Client: The site has a cysteine in an exposed loop, with lysines and arginines nearby. The target is an arsenate reductase family protein from Vampirovibrio.

Target sequence: MTLRFYGKKNCVTCQKAKAFLESQNVAFEELPIETQPPTAEILARLVDEANVKASLNSRSAIYKAKNLGQNLPDKSTALQLMLTDPNLIKRPVIMNDQGALYQGFDEASLKAFLRQS

Starting 75-residue minibinder: GGGDPKYLSLDTAERILRNILREFPETPADDIEENADQIEAFLKDNADELDPKKRAEVKALLAEVRAKLAPKMAQ

Here is the predicted structure of the unmutated complex.
Amino acid sequence: MTLRFYGKKNCVTCQKAKAFLESQNVAFEELPIETQPPTAEILARLVDEANVKASLNSRSAIYKAKNLGQNLPDKSTALQLMLTDPNLIKRPVIMNDQGALYQGFDEASLKAFLRQS
Amino acid sequence: GGGDPKYLSLDTAERILRNILREFPETPADDIEENADQIEAFLKDNADELDPKKRAEVKALLAEVRAKLAPKMAQ
């Protein structure tokens, strides 16, 4: 199994996730999210309409400028913003060879994701 | 290094901060702030476990990054 890993070079959360995957002997292909972001189709599967905020990077400039924490966009708007500015996508985005998706990093939840793969 | 079960190390934190300083004009301010906050939390939460000399060196790098960040965010 080889995961697809959408991340950034200078990203602490991404480094933690990679170190965990390495500790589990899991192979991954790293893609720079700025220049090779998840496709619109992948983002549409990733973003939960019932919880759009969970997929947003709350530290990004666009999140702050549009006050998205208090003015939460619907899924369609969020997808358009992510395609325009990939920095809005919460990092990392991880996809297994079955197309299942995981986002961010928490040791227990990522371990559970690997077991379901 | 990254061999510790903590999944972040002083060496990795240092590398990220030095990369930010080297690429400072090109690095978005929000990315810099995000990394700085996370590294600061790492240094604080693990103070008893980290080598104190190396921790102080990384803390000095973090201070340098934050000092450069303030004017960049005012722009």

Consultant: That is the target's C11, between N10 and V12. Every structure and binding effect here is a computed estimate that experiments would have to confirm.

Client: In the opening round, does T27E/Q38M bring stronger binding than the starting design?

Consultant: Yes, stronger binding is predicted, and it becomes the incumbent. In the binder's loop, T27 has no steady contact, whereas E27 lies against the target's N10 and hydrogen-bonds to it. On binder helix 2, M38 gives up a hydrogen bond to target T13 but stays against V12, which suits a nonpolar chain. Either substitution could be responsible.

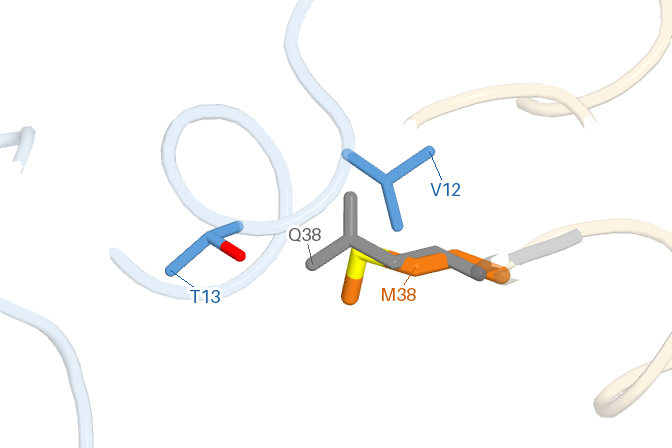
Q38M beside target V12 and T13, with the old side chain gray, the new one orange and target residues blue. Only one of the repeated predictions is pictured each time, with dashes for its possible hydrogen bonds; the text follows the consensus of the predictions, so the two can differ.

Client: Rate F24M as positive, negative or null for affinity.

Consultant: Null, most likely, so the incumbent stays. Neither side chain at this loop position makes lasting contact with the target.

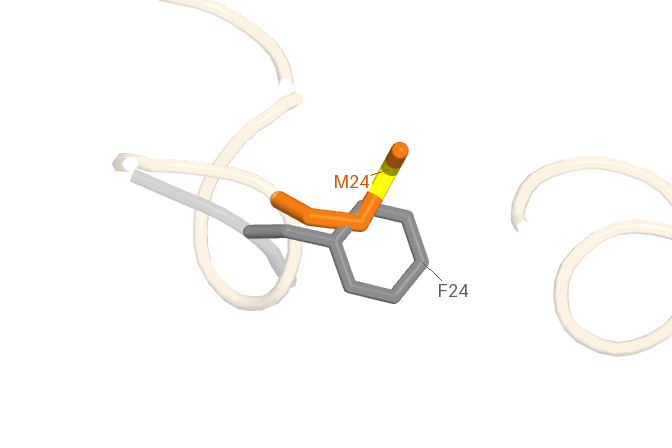
F24M, with no target residue close enough to draw.

Client: Does E34A/M38F give the target a stronger partner than the incumbent?

Consultant: No, a much weaker one is predicted. On helix 2, A34 still touches target R59 but loses the salt bridge to R91. F38 meets V12, as methionine does. The lost charge pair is a plausible cause, though the rigid ring may also fit poorly.

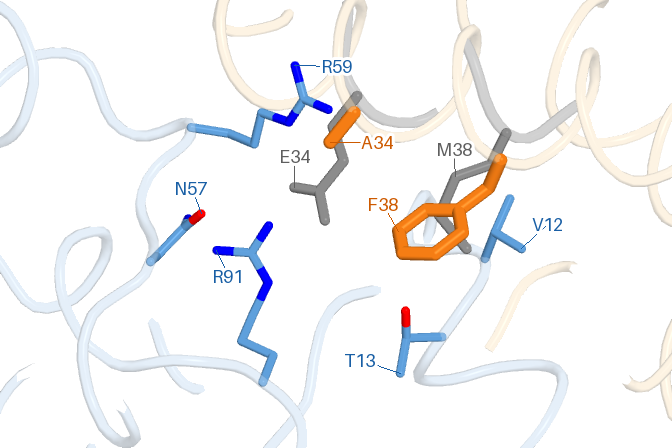
E34A/M38F with target V12, T13, N57, R59 and R91.

Client: What is the expected affinity change for E33D/N35F?

Consultant: A large decrease. On helix 2, the shorter D33 loses the salt bridge to target K64. F35 rests against V12 and K16 but cannot replace asparagine's hydrogen bonds to the backbone of target N10 and V12. The pose shifts, and the binder's K6 and Y7 lose their polar links to target E107, with Y7 also leaving F105.

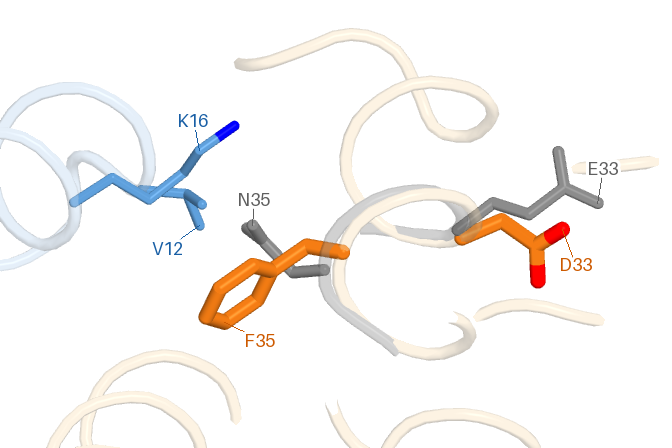
E33D/N35F near target V12 and K16, with the old binder laid onto the new pose.

Client: Sort L8Q/E33F: stronger binder, weaker binder or no change.

Consultant: A far weaker binder in the prediction, with no reliable placement on the target. The incumbent's loop residue L8 nestles against target V12 and K16, and its E33 pairs with K64. Making the first polar and the second uncharged could spoil both interactions.

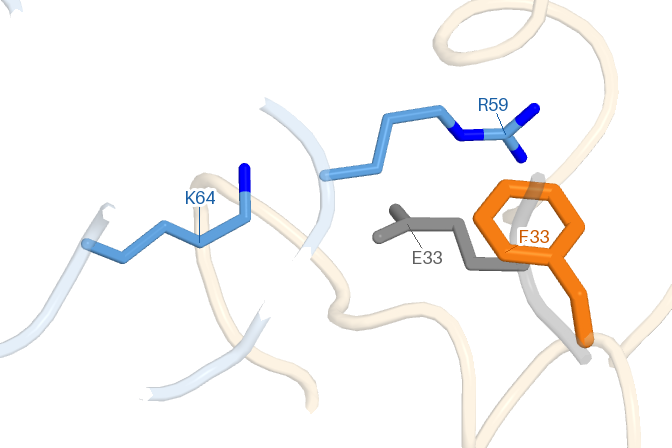
E33F with target R59 and K64.

Client: Does T12L/E27L strengthen binding?

Consultant: No, predicted binding weakens sharply, and the docking is too uncertain to read new contacts. T12, on binder helix 1, ordinarily sits against target Q15, and E27 hydrogen-bonds to N10. Leucine cannot make that bond, though extra bulk at position 12 might matter too.

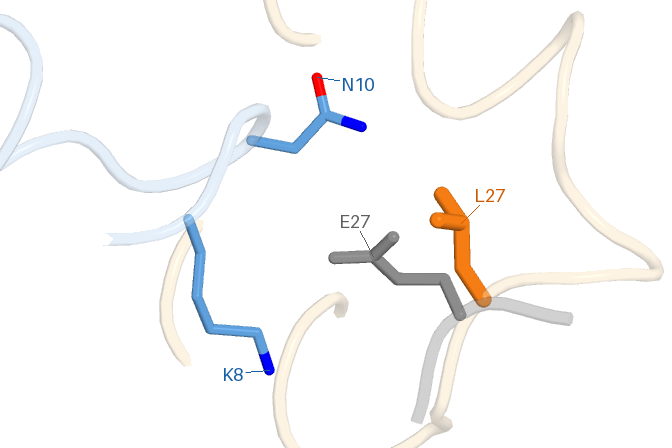
E27L with target K8 and N10.

Client: How do you rate R15L for affinity?

Consultant: Most likely null. On helix 1, arginine hydrogen-bonds to target Q15, while leucine makes no persistent contact. That bond appears dispensable.

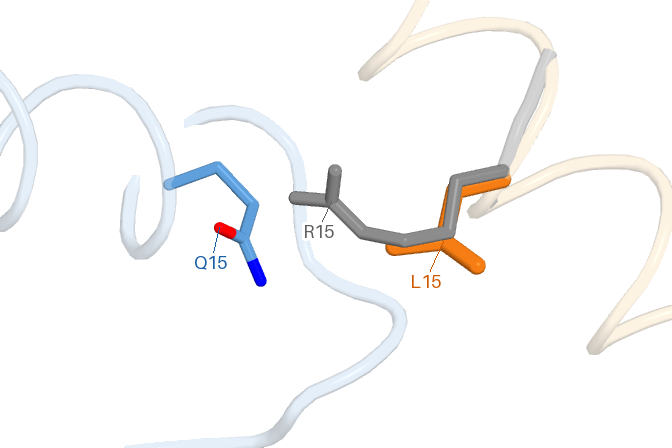
R15L with target Q15.

Client: Could you check whether K6M/D37G makes a stronger partner?

Consultant: It makes a weaker one, as modelled. The binder's loop residue K6 loses its salt bridge to target E107, and helix 2 loses the one from D37 to target R59. Binder D31 also drops a hydrogen bond to N87. Glycine may loosen the helix as well, but this round cannot separate these effects.

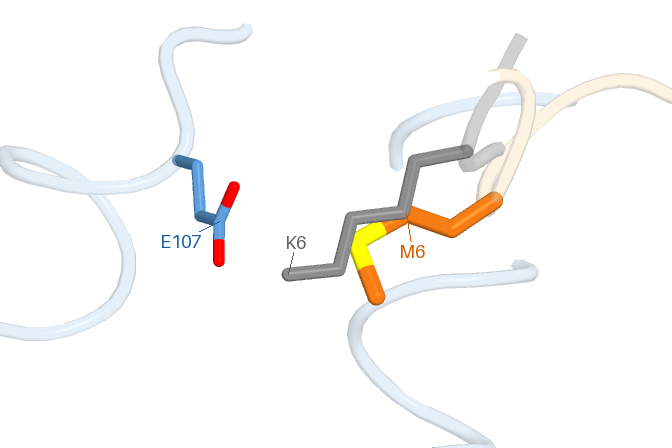
K6M with target E107.

Client: What affinity change is expected for I16V/E23L?

Consultant: A large decrease. Both sit on helix 1. I16 fits against target N10 and V12, which the smaller valine only grazes. L23 forfeits glutamate's salt bridge to K9 and hydrogen bond to N10. Binder E27 gains a bridge to target K8, evidently too little compensation, and the D31 bond to N87 disappears.

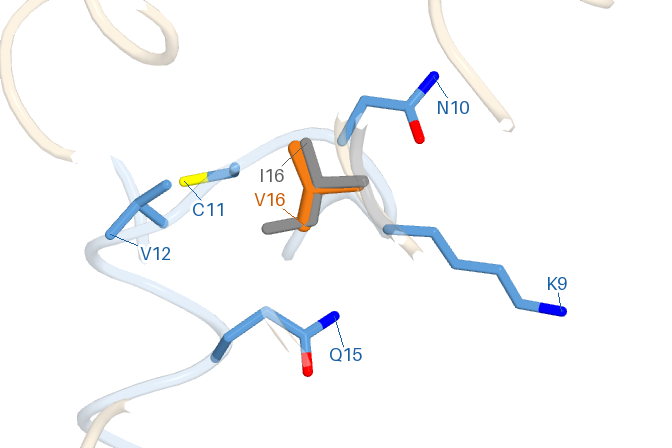
I16V with target K9, N10, C11, V12 and Q15.

Client: Which bin takes E27R/D31A: stronger, weaker or unchanged?

Consultant: Much weaker by prediction, with no dependable pose. In the incumbent, E27 binds target N10, while D31 on helix 2 pairs with K8 and R91 and hydrogen-bonds to N87. Removing both acids and adding arginine probably works against this positively charged patch.

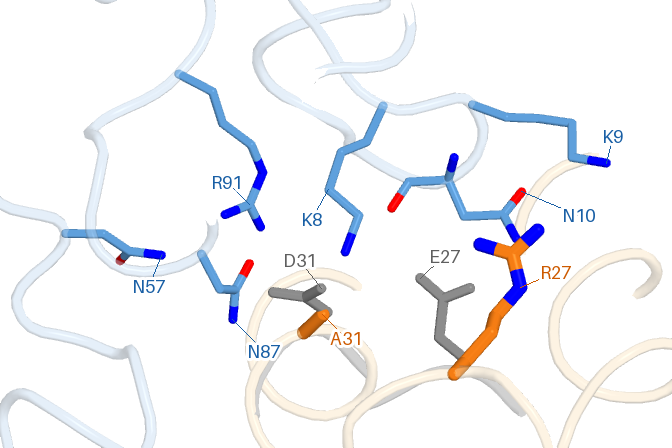
E27R/D31A laid onto the earlier pose, with target K8, K9, N10, N57, N87 and R91.

Client: Does L8I/N35D bring stronger binding?

Consultant: No, computed binding weakens greatly. I8 only brushes target V12 and K16, where leucine packs well. D35 touches C11 and keeps the backbone hydrogen bond to V12 but loses the one to N10, perhaps because aspartate lacks an amide donor. Other contacts rearrange too, with binder M38 reaching K16 and D31 leaving N87.

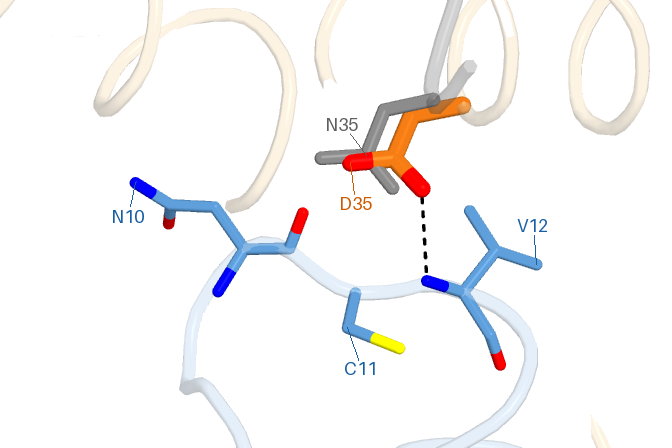
N35D with target N10, C11 and V12.

Client: Rate D4K/R15M for affinity.

Consultant: Positive, most likely, and it becomes the incumbent. D4, in the binder's opening loop, sits near the like-charged target E107, whereas K4 has no regular partner. M15 trades the hydrogen bond to Q15 for glancing contact with K9 and Q15, and binder E27 gains a salt bridge to K8. Less repulsion at either position might help.

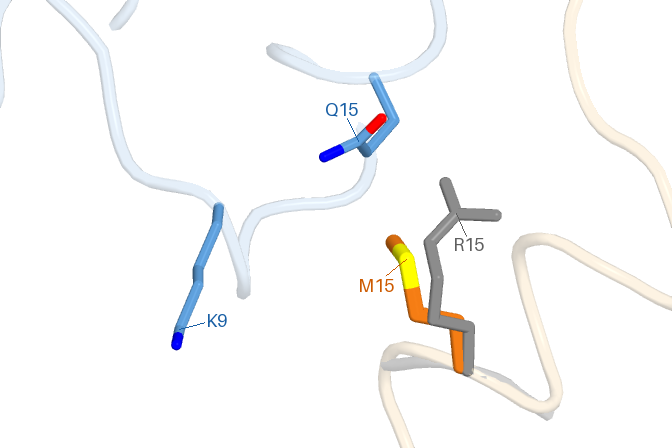
R15M with target K9 and Q15.

Client: Is K6S/E33D a stronger partner for the target?

Consultant: No, an equivalent one is predicted, so it is not kept. S6 loses the bridge to target E107. D33 forms one with R59, which this incumbent's E33 only skims. These may cancel, or both may matter little. Either way, the earlier E33D/N35F loss now points more toward N35F.

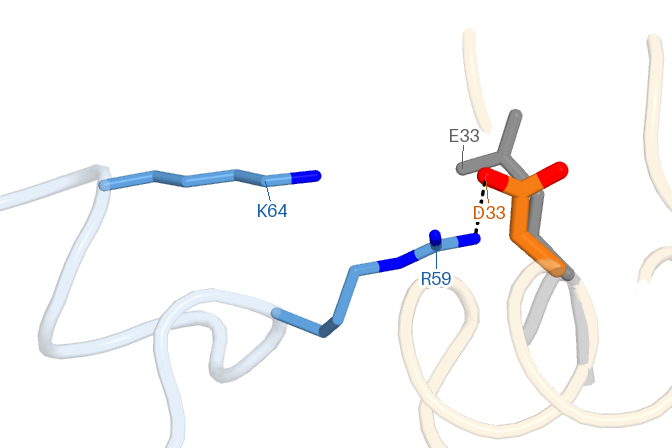
E33D with target R59 and K64.

Client: What is the expected affinity change for D30G?

Consultant: An increase, making it the incumbent. On helix 2, D30 touches target R59, hydrogen-bonds to the A61 backbone and pairs with K64, while glycine scarcely reaches R59. Yet binder E33 now bridges to R59, and N19 settles against N10. Removing the side chain may let the binder seat better, though the contacts do not fully explain the gain.

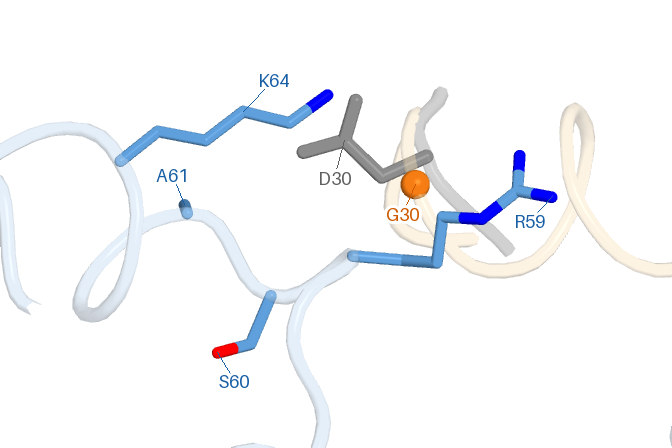
D30G with target R59, S60, A61 and K64.

Client: Sort N19F into stronger, weaker or no change.

Consultant: A weaker binder, according to the model. On helix 1, F19 still lies against target N10 but loses asparagine's hydrogen bond, and binder E23 loses its bond to N10 too. That target amide seems to want polar partners.

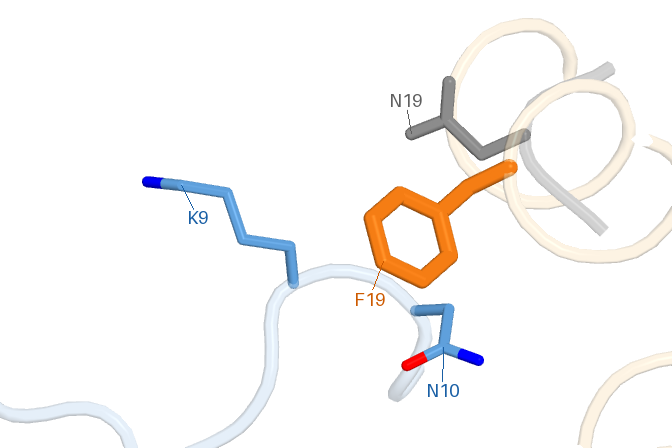
N19F with target K9 and N10.

Client: Does I16E/P28I bind more strongly than the incumbent?

Consultant: No, it is predicted to bind far more weakly, and no trustworthy pose emerges. Glutamate puts a charge where I16 packs against target N10 and V12, probably at a cost. P28 only lightly meets target K8 and N87, but may shape the binder's loop.

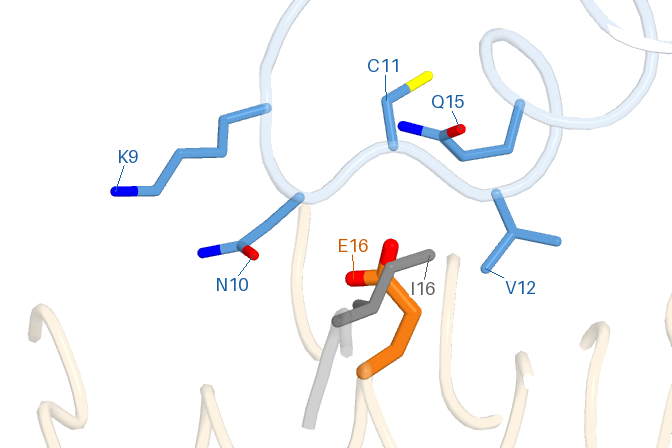
I16E with target K9, N10, C11, V12 and Q15.

Client: Is K4D positive, negative or null for affinity?

Consultant: Null, most likely, and K4 stays. Lysine has no steady contact, and aspartate just grazes target K16. This suggests that the D4K/R15M gain owes more to methionine, although R15L shows that simply removing the arginine need not help.

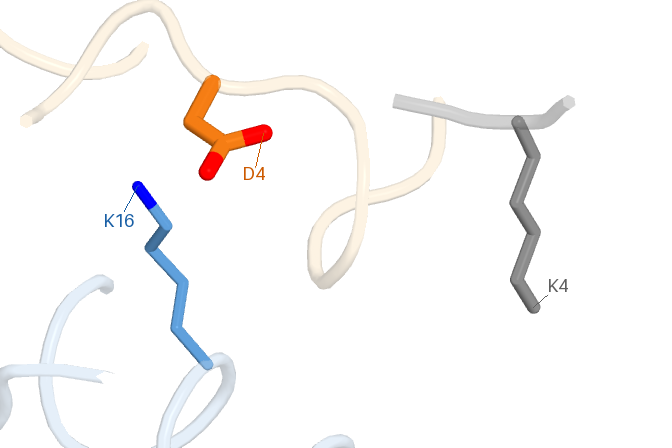
K4D near target K16, with the old binder laid onto the new pose.

Client: Which design is best overall?

Consultant: The one carrying D4K/R15M/T27E/D30G/Q38M. It is predicted to bind far better than the start, with a confidently modelled interface.

Final sequence: GGGKPKYLSLDTAEMILRNILREFPEEPAGDIEENADMIEAFLKDNADELDPKKRAEVKALLAEVRAKLAPKMAQ

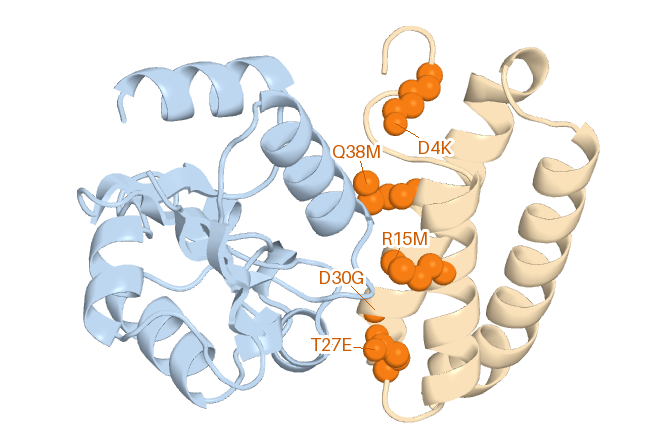
The final complex, with the target pale blue, the binder pale orange and side chains that differ from the start as orange spheres.

Client: What does this target want from a binder?

Consultant: The predictions favor nonpolar side chains around target V12, supplied by binder L8, I16, M38 and I39. They favor hydrogen-bonding partners for target N10 at binder N19, E23 and E27, with N35 holding the adjacent backbone. The acids E27, D31, E33, E34 and D37 complement the target's K8, R59 and R91. Binder Y7 covers target K16, A19, F20 and F105, though no round substitutes it. Glycine is favored at binder position 30 and probably methionine at 15, while positions 4 and 24 look tolerant.

The predictions argue against shrinking or charging I16, replacing L8 or N35, putting hydrophobic residues in place of N10's polar partners, and stripping acids from the basic patch. Apart from N19F, those warnings rest on paired substitutions, so each position's share remains uncertain.